Fitting a minibinder to an XRE family transcriptional regulator

How does a small helical protein cover a greasy surface while satisfying the charged side chains and exposed backbone around it? That was the problem posed by this site on an XRE family transcriptional regulator from Oscillospiraceae.

The target sequence, possibly one domain of the protein, was: MTEMYKRIKELCEENHMTVSQMCKELSITRSCLSELSKGRTERLSAENSTKIANRFGVSVQYLISGREEDFDTKLKYALFNGTLGVTDEMFDEVKQYAEMVMLREEAKRRKAGEK

The starting binder, 67 residues long, was: EPLSEAEAVRRLARDGSPRSIFLARSAFRIGSDFARRIERENGRPVTAQQEFNLQRVLFRYLRELAQ

Predicted starting complex, target first:
């Protein structure tokens, strides 16, 4: 089983679907995924890779290489398939909000653990 | 159709632990707020799938921060 196939399978599971269901939804021949699973091919076509990446809001680079994008890039791909649609200010605000939520939760845990 | 908070949390917090549920609930709420702001400011609709993709990215980010 190739690493690319493992990533695709994980994405399917996070979305409560099978690889078979994904192929049906995206009009991808199931043999393409079968060959990838068996290691007979290392990659899917550019067209099929793009369909899968767009469906799950990830970059094609992530599917192929497994290299994690930074948070800003992940957000960009989640929303508009890598096209511009979010300002740098909005990225910063989302990060600050997420960090504040975690700092408050960690403070609660530490206070509870001290007592 | 957008997911309910309960359905999104079930998909994200697959291990069912209280910590994962807290992180998933937080990701849902932050993501929903952000999606509405994006629609308002950019004039581009955010689909239900895009919103879930956003929530998934946020969940993973919060999980990284929690480590």
């Amino acid at each position: 089983m190739t690493e690319m196939y493992k990533r695709i399978k994980e994405l399917c599971e996070e979305n409560h679907m099978t690889v078979s269901q994904m192929c049906k939804e995206l009009s991808i021949t199931r043999s393409c995924l079968s060959e990838l699973s068996k290691g007979r091919t290392e990659r899917l076509s550019a067209e099929n890779s793009t369909k899968i990446a767009n469906r799950f809001g990830v970059s094609v680079q992530y599917l192929i290489s497994g290299r994690e994008e930074d948070f800003d890039t992940k957000l960009k791909y989640a929303l508009f398939n890598g096209t511009l649609g979010v300002t740098d200010e909005m990225f910063d605000e989302v990060k600050q909000y997420a960090e504040m939520v975690m700092l408050r939760e960690e403070a609660k845990r530490r206070k509870a653990g001290e007592k | 159709e957008p997911l309910s908070e309960a359905e999104a949390v079930r998909r994200l917090a697959r291990d069912g632990s209280p910590r994962s549920i807290f992180l998933a609930r937080s990701a849902f709420r932050i993501g929903s707020d952000f999606a509405r702001r994006i629609e308002r400011e950019n004039g581009r609709p955010v689909t239900a799938q895009q919103e879930f993709n956003l929530q998934r990215v946020l969940f993973r980010y919060l999980r990284e921060l929690a480590q």

No affinity was measured, and every structure and outcome here is a prediction.

The binder's second and third helices lay against hydrophobic target residues such as Phe71, Leu79, Val94 and Met102. Each candidate added two binder mutations to the running best, so neither mutation could be judged entirely alone.

The first candidate, R37A with L62E, reduced predicted binding. Binder Arg37 had formed a salt bridge with target Glu93, and binder Leu62 had rested on target Ala98 and Met102. No reliable pose emerged, but losing an ion pair and placing a carboxylate in a nonpolar patch were both plausible costs.

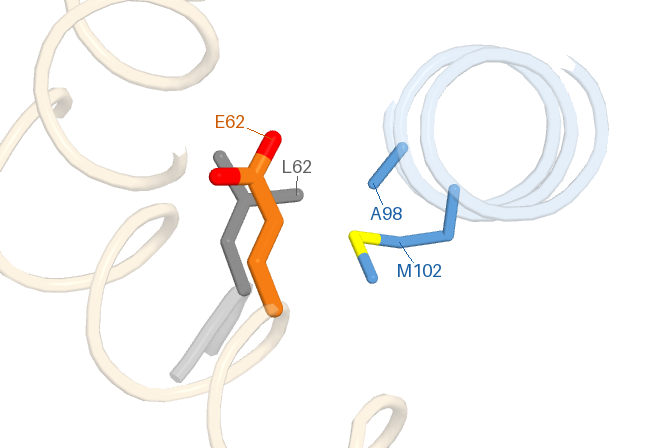
L62E is shown near target Ala98 and Met102, with the old side chain gray, the new one orange and target residues blue. In every panel, a dashed line is a polar contact in that particular model; some don't hold up in repeat predictions, and the text doesn't count them.

With I30M and L58K, predicted affinity fell sharply. Binder Ile30 had touched target Tyr97, and binder Leu58 target Phe71. The new placement was uncertain, though burying a lysine's charge seemed the likelier problem.

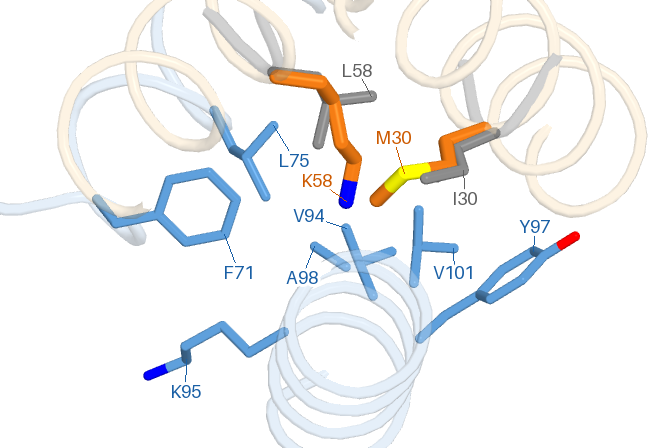
I30M and L58K are overlaid on the earlier pose, near target Phe71 and Tyr97.

F34Y with N53V made a poorer predicted binder, with no dependable pose. Binder Phe34 had met target Met90 and Val94, and binder Asn53 target Phe56, Gly57 and Ala78. The added hydroxyl or the branched valine may have fitted badly.

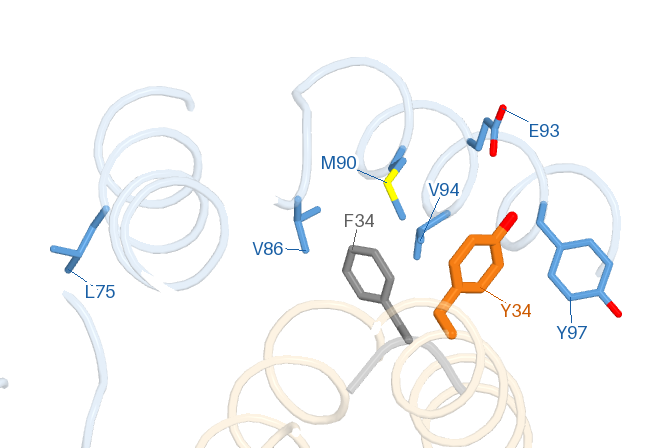
F34Y is shown near target Met90 and Val94.

I30M with F34L left predicted binding essentially unchanged. In the second helix, the methionine kept target Tyr97 and added Ala98, while the leucine kept target Val94 and exchanged Met90 for Leu75. Tolerance of I30M here pointed toward L58K in the earlier collapse.

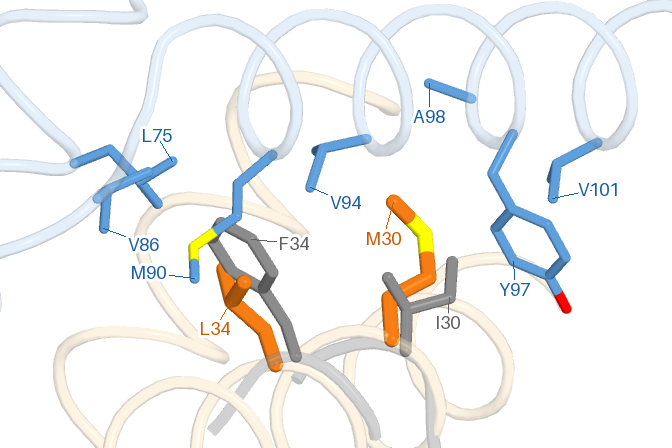
F34L and I30M appear beside target Leu75, Val94 and Tyr97.

R19W with F34I was expected to hurt. Binder Arg19 had sat close to target Arg109, so replacing it removed a like-charge pairing. Perhaps the bulky tryptophan or the isoleucine's branching cost more, but the complex was too uncertain to tell.

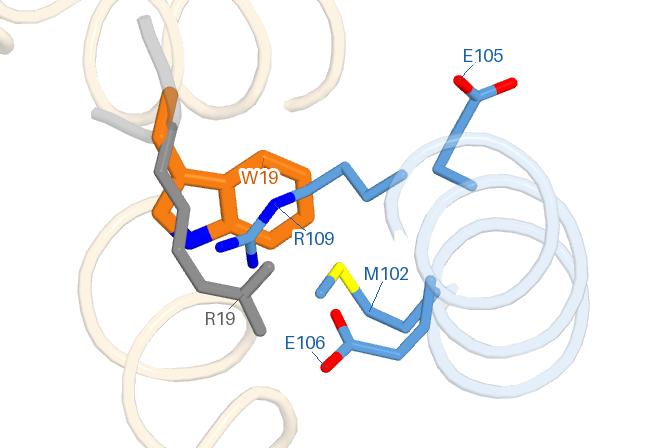
R19W is shown near target Glu105 and Arg109.

F34V with L54E greatly reduced predicted binding and gave no trustworthy pose. Binder Leu54, in the third helix, had lain against target Leu79. Glutamate probably suited that greasy neighbor poorly, while valine offered less reach toward target Met90 and Val94.

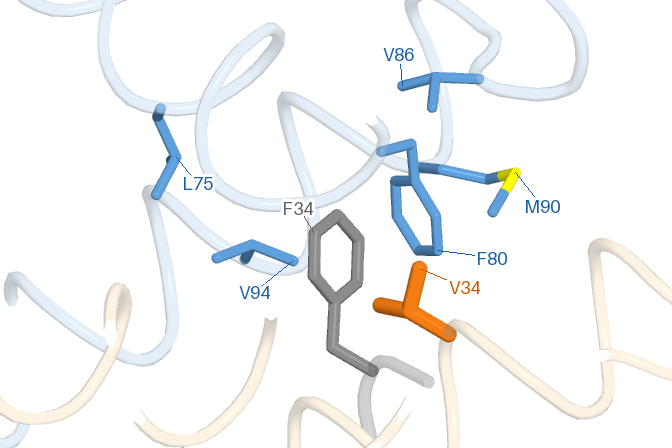
F34V appears beside target Met90 and Val94.

Predicted affinity held about level with Q50M and L62M. Binder Met50 gave up a hydrogen bond to the backbone of target Leu79 but touched Leu79 and Phe80, and binder Met62 kept target Ala98 and Met102. The starting design remained the running best.

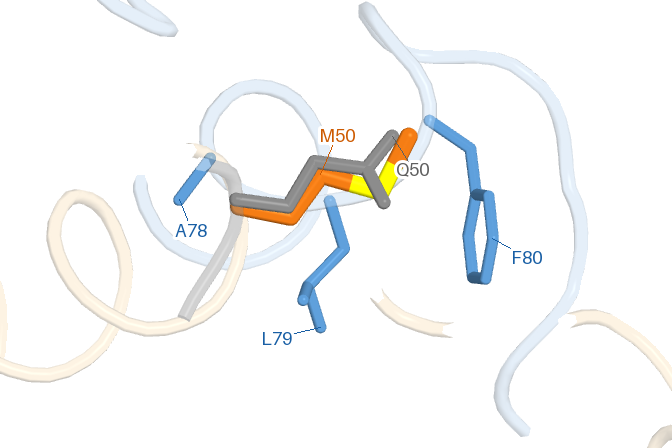
Q50M is shown near target Leu79 and Phe80.

F22D with F34L made little difference to predicted binding. Binder Phe22 had covered target Val101 and Glu105; the aspartate instead paired with target Lys108, perhaps offsetting repulsion from Glu105. Binder Leu34 again reached target Leu75.

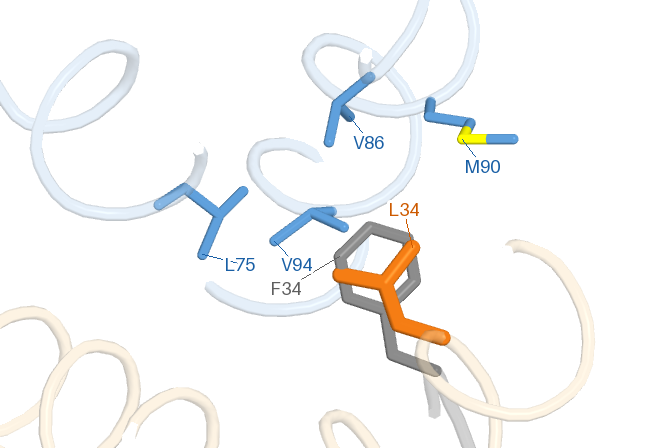
F34L appears among target Leu75, Met90 and Val94.

V46L with L62M improved predicted binding, and both were carried forward. In the binder's loop, Val46 had only grazed the target, whereas leucine settled against target Leu79. Binder Met62 now reached target Val101 as well as Ala98 and Met102. Longer side chains apparently filled space at both sites, although L62M had brought no gain alongside Q50M.

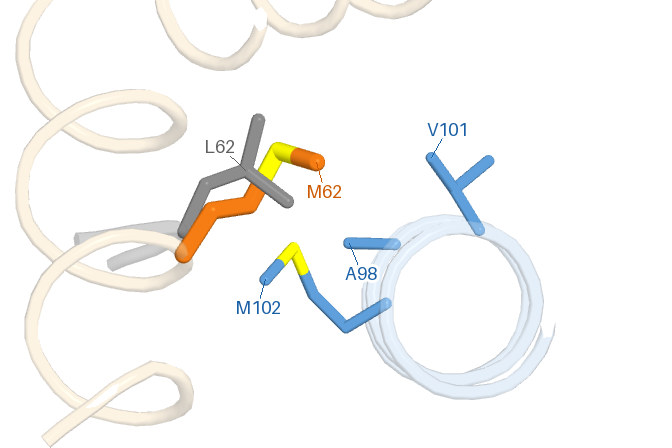
L62M is shown with target Ala98, Val101 and Met102.

Predicted affinity fell with R11L and F34Y. In the first helix, the leucine kept target His16 but lost Glu14 and Asn15. The tyrosine added contacts with target Glu93 and Tyr97, yet both candidates containing it had now fared worse. Touching more residues did not guarantee a better fit.

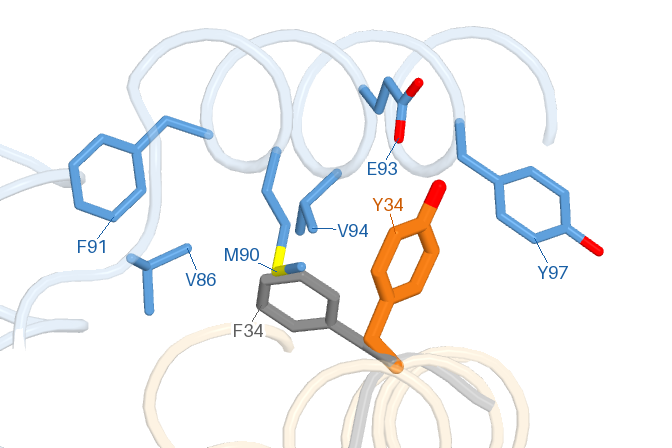
F34Y appears among target Met90, Glu93, Val94 and Tyr97.

D33R with V57A gave a better predicted binder and became the running best. Binder Asp33 had made no lasting contact, while arginine lay against target Tyr97 and hydrogen-bonded to it. Binder Ala57 kept target Lys74 but released Phe71 and Leu75, and binder Arg60 switched its salt bridge from target Glu14 to Glu68. The smaller residue may have let the third helix settle differently.

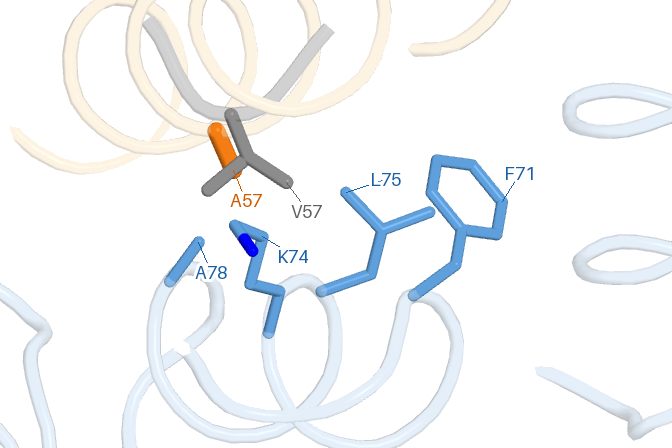
V57A is shown near target Phe71, Lys74 and Leu75.

F34L with M62L reduced predicted binding. Binder Leu34 traded target Met90 for Leu75, and binder Leu62 lost target Val101. Since F34L had been tolerated twice in the starting design, suspicion fell on the loss of methionine.

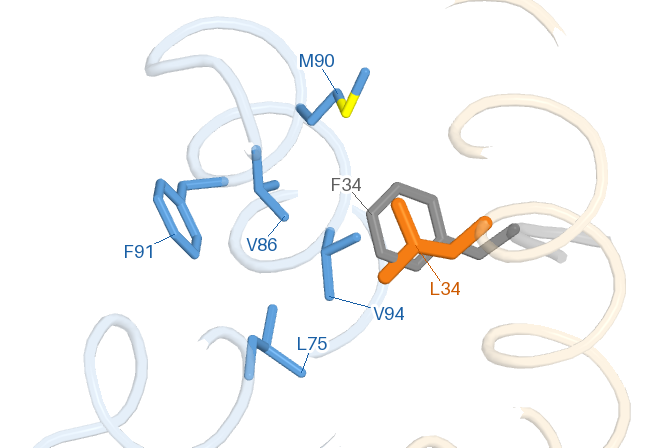
F34L appears near target Leu75, Met90 and Val94.

L12M with M62L also lowered predicted affinity. Neither residue at binder position 12 engaged the target steadily, while binder Leu62 again missed target Val101. That strengthened the inference that methionine's reach mattered in this background.

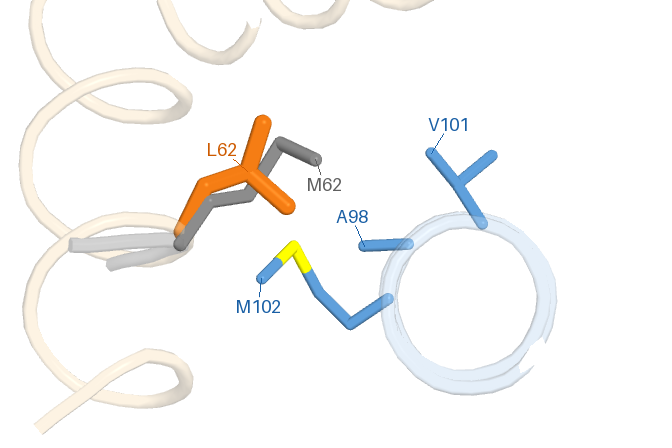
M62L is shown with target Ala98, Val101 and Met102.

With E41R and Y61F, predicted affinity rose sharply, and both joined the running best. Binder Arg41 stayed against target Met90 and added a hydrogen bond to the backbone of Gly85, while binder Asn42 bonded to the backbone of target Gly82 and Leu84. Binder Phe61 lost the tyrosine's hydrogen bond to target Glu99 but still nestled among Phe71, Lys95, Ala98 and Glu99. A better grip on the target's loop, a ring with no hydroxyl to desolvate, or both could explain the gain.

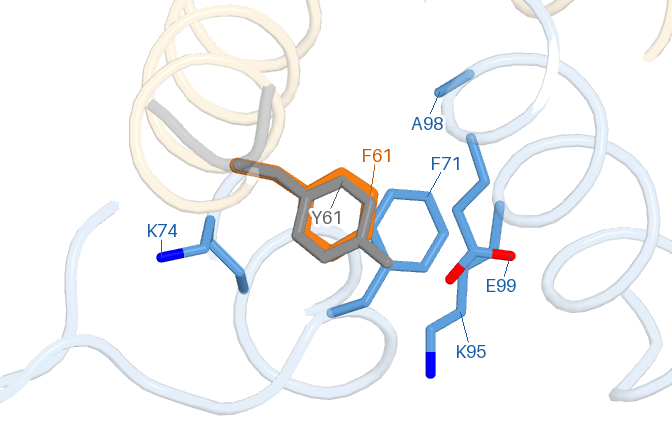
Y61F appears among target Phe71, Lys95, Ala98 and Glu99.

R14N with M62V made a far poorer predicted binder that could not be placed with confidence. Binder Arg14, in a loop, had formed a salt bridge with target Glu13. Asparagine lacked that charge, and valine was probably too short to span target Ala98, Val101 and Met102.

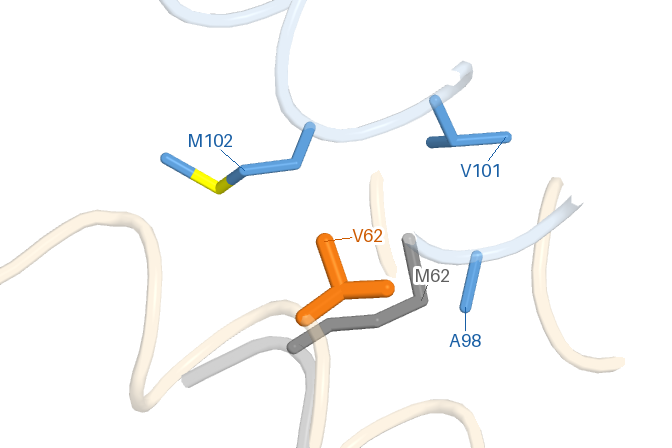
M62V is shown beside target Ala98, Val101 and Met102.

R37G with R56K was expected to hurt badly. The glycine lost the salt bridge to target Glu93, scarcely reached Met90 and may have loosened the binder's second helix; binder Arg41 also lost its bond to target Gly85. The lysine preserved the salt bridge to target Glu14 but no longer leaned on Leu11.

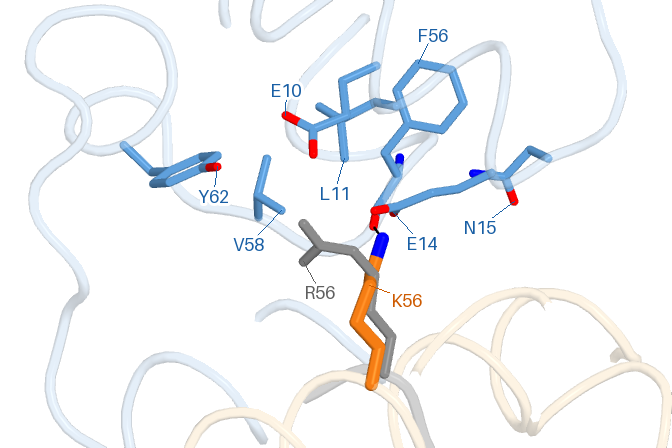
R56K appears near target Leu11, Glu14 and Phe56.

Predicted binding dropped steeply with S26K and Q50L, leaving no credible pose. Binder Ser26 had just brushed target Val101, where lysine may have been too large or too charged. The leucine could not replace the hydrogen bond from binder Gln50 to the backbone of target Leu79, although earlier candidates had lost that bond without evident cost.

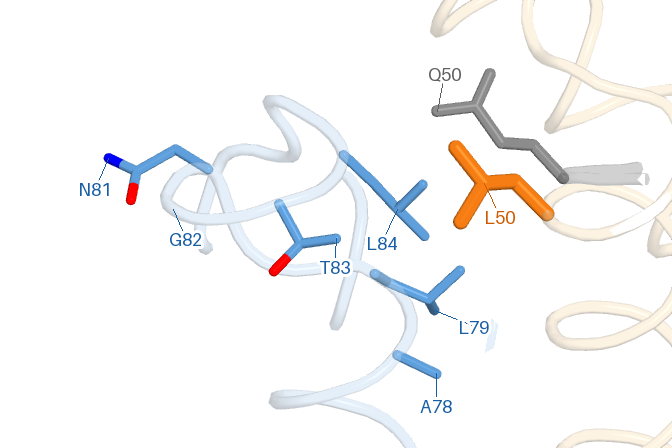
Q50L is shown near target Ala78 and Leu79.

R11T with A57Y greatly reduced predicted binding. Binder Arg11 had touched target Glu14 and His16, and binder Ala57 target Lys74. The geometry was unresolved, but a tyrosine could easily have crowded a position that had accommodated valine and alanine.

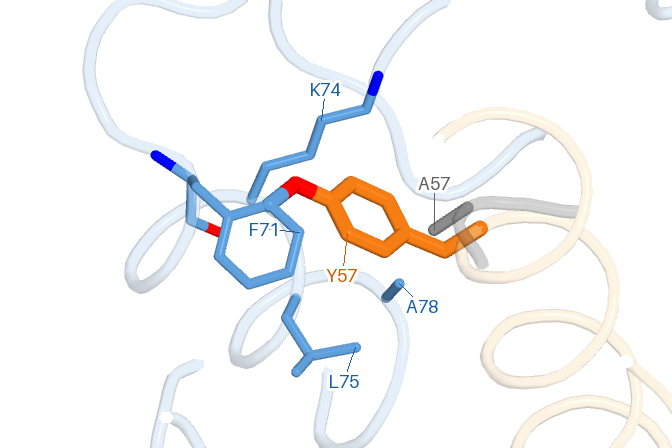
A57Y appears among target Phe71, Lys74 and Leu75.

R41N with N53I produced a much poorer predicted binder. Binder Asn41 still bonded to target Gly85, but binder Ile53 lost the hydrogen bond to the backbone of target Ala78, and binder Asn42 lost its bond to target Gly82. The contacts gained apparently did not compensate.

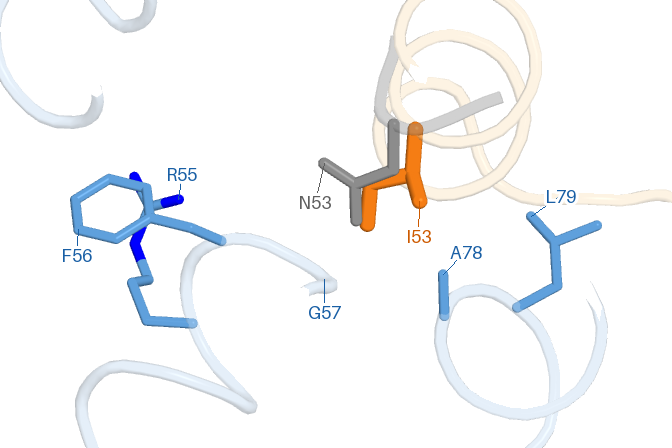
N53I is shown near target Gly57 and Ala78.

The overall best design therefore carried D33R, E41R, V46L, V57A, Y61F and L62M, and it was a far better predicted binder than the start.

Its sequence was: EPLSEAEAVRRLARDGSPRSIFLARSAFRIGSRFARRIERRNGRPLTAQQEFNLQRALFRFMRELAQ

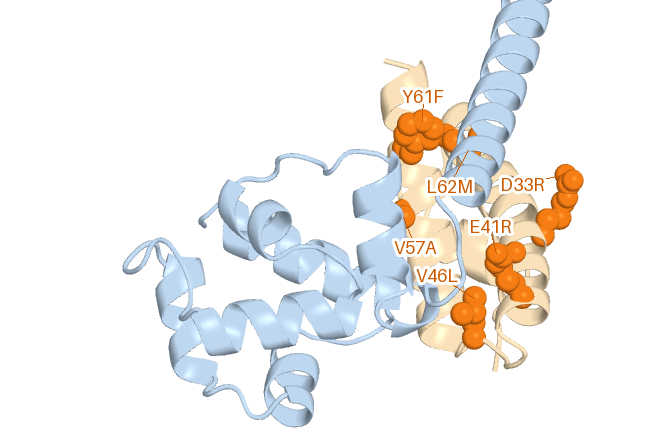
The final complex is shown with the target pale blue, the binder pale orange and the mutated side chains as orange spheres.

What did this target want from a binder? The predictions favored a hydrophobic center, with binder Phe34 against target Leu75, Met90, Phe91 and Val94, binder Leu46 and Leu54 on target Leu79, and binder Leu58 and Phe61 on target Phe71. A long, flexible methionine suited binder position 62, and a small side chain suited position 57.

Around that center, they favored polar groups with definite partners: binder Arg14, Arg37 and Arg56 paired with target Glu13, Glu93 and Glu14, respectively, and binder Arg41, Asn42, Gln50 and Asn53 bonded to the target's backbone. With the caution that mutations always came in pairs, the predictions argued against charges at binder positions 54, 58 and 62, tyrosine or beta-branched residues at 34, branched hydrophobic residues at 53, and a bulky ring at 57.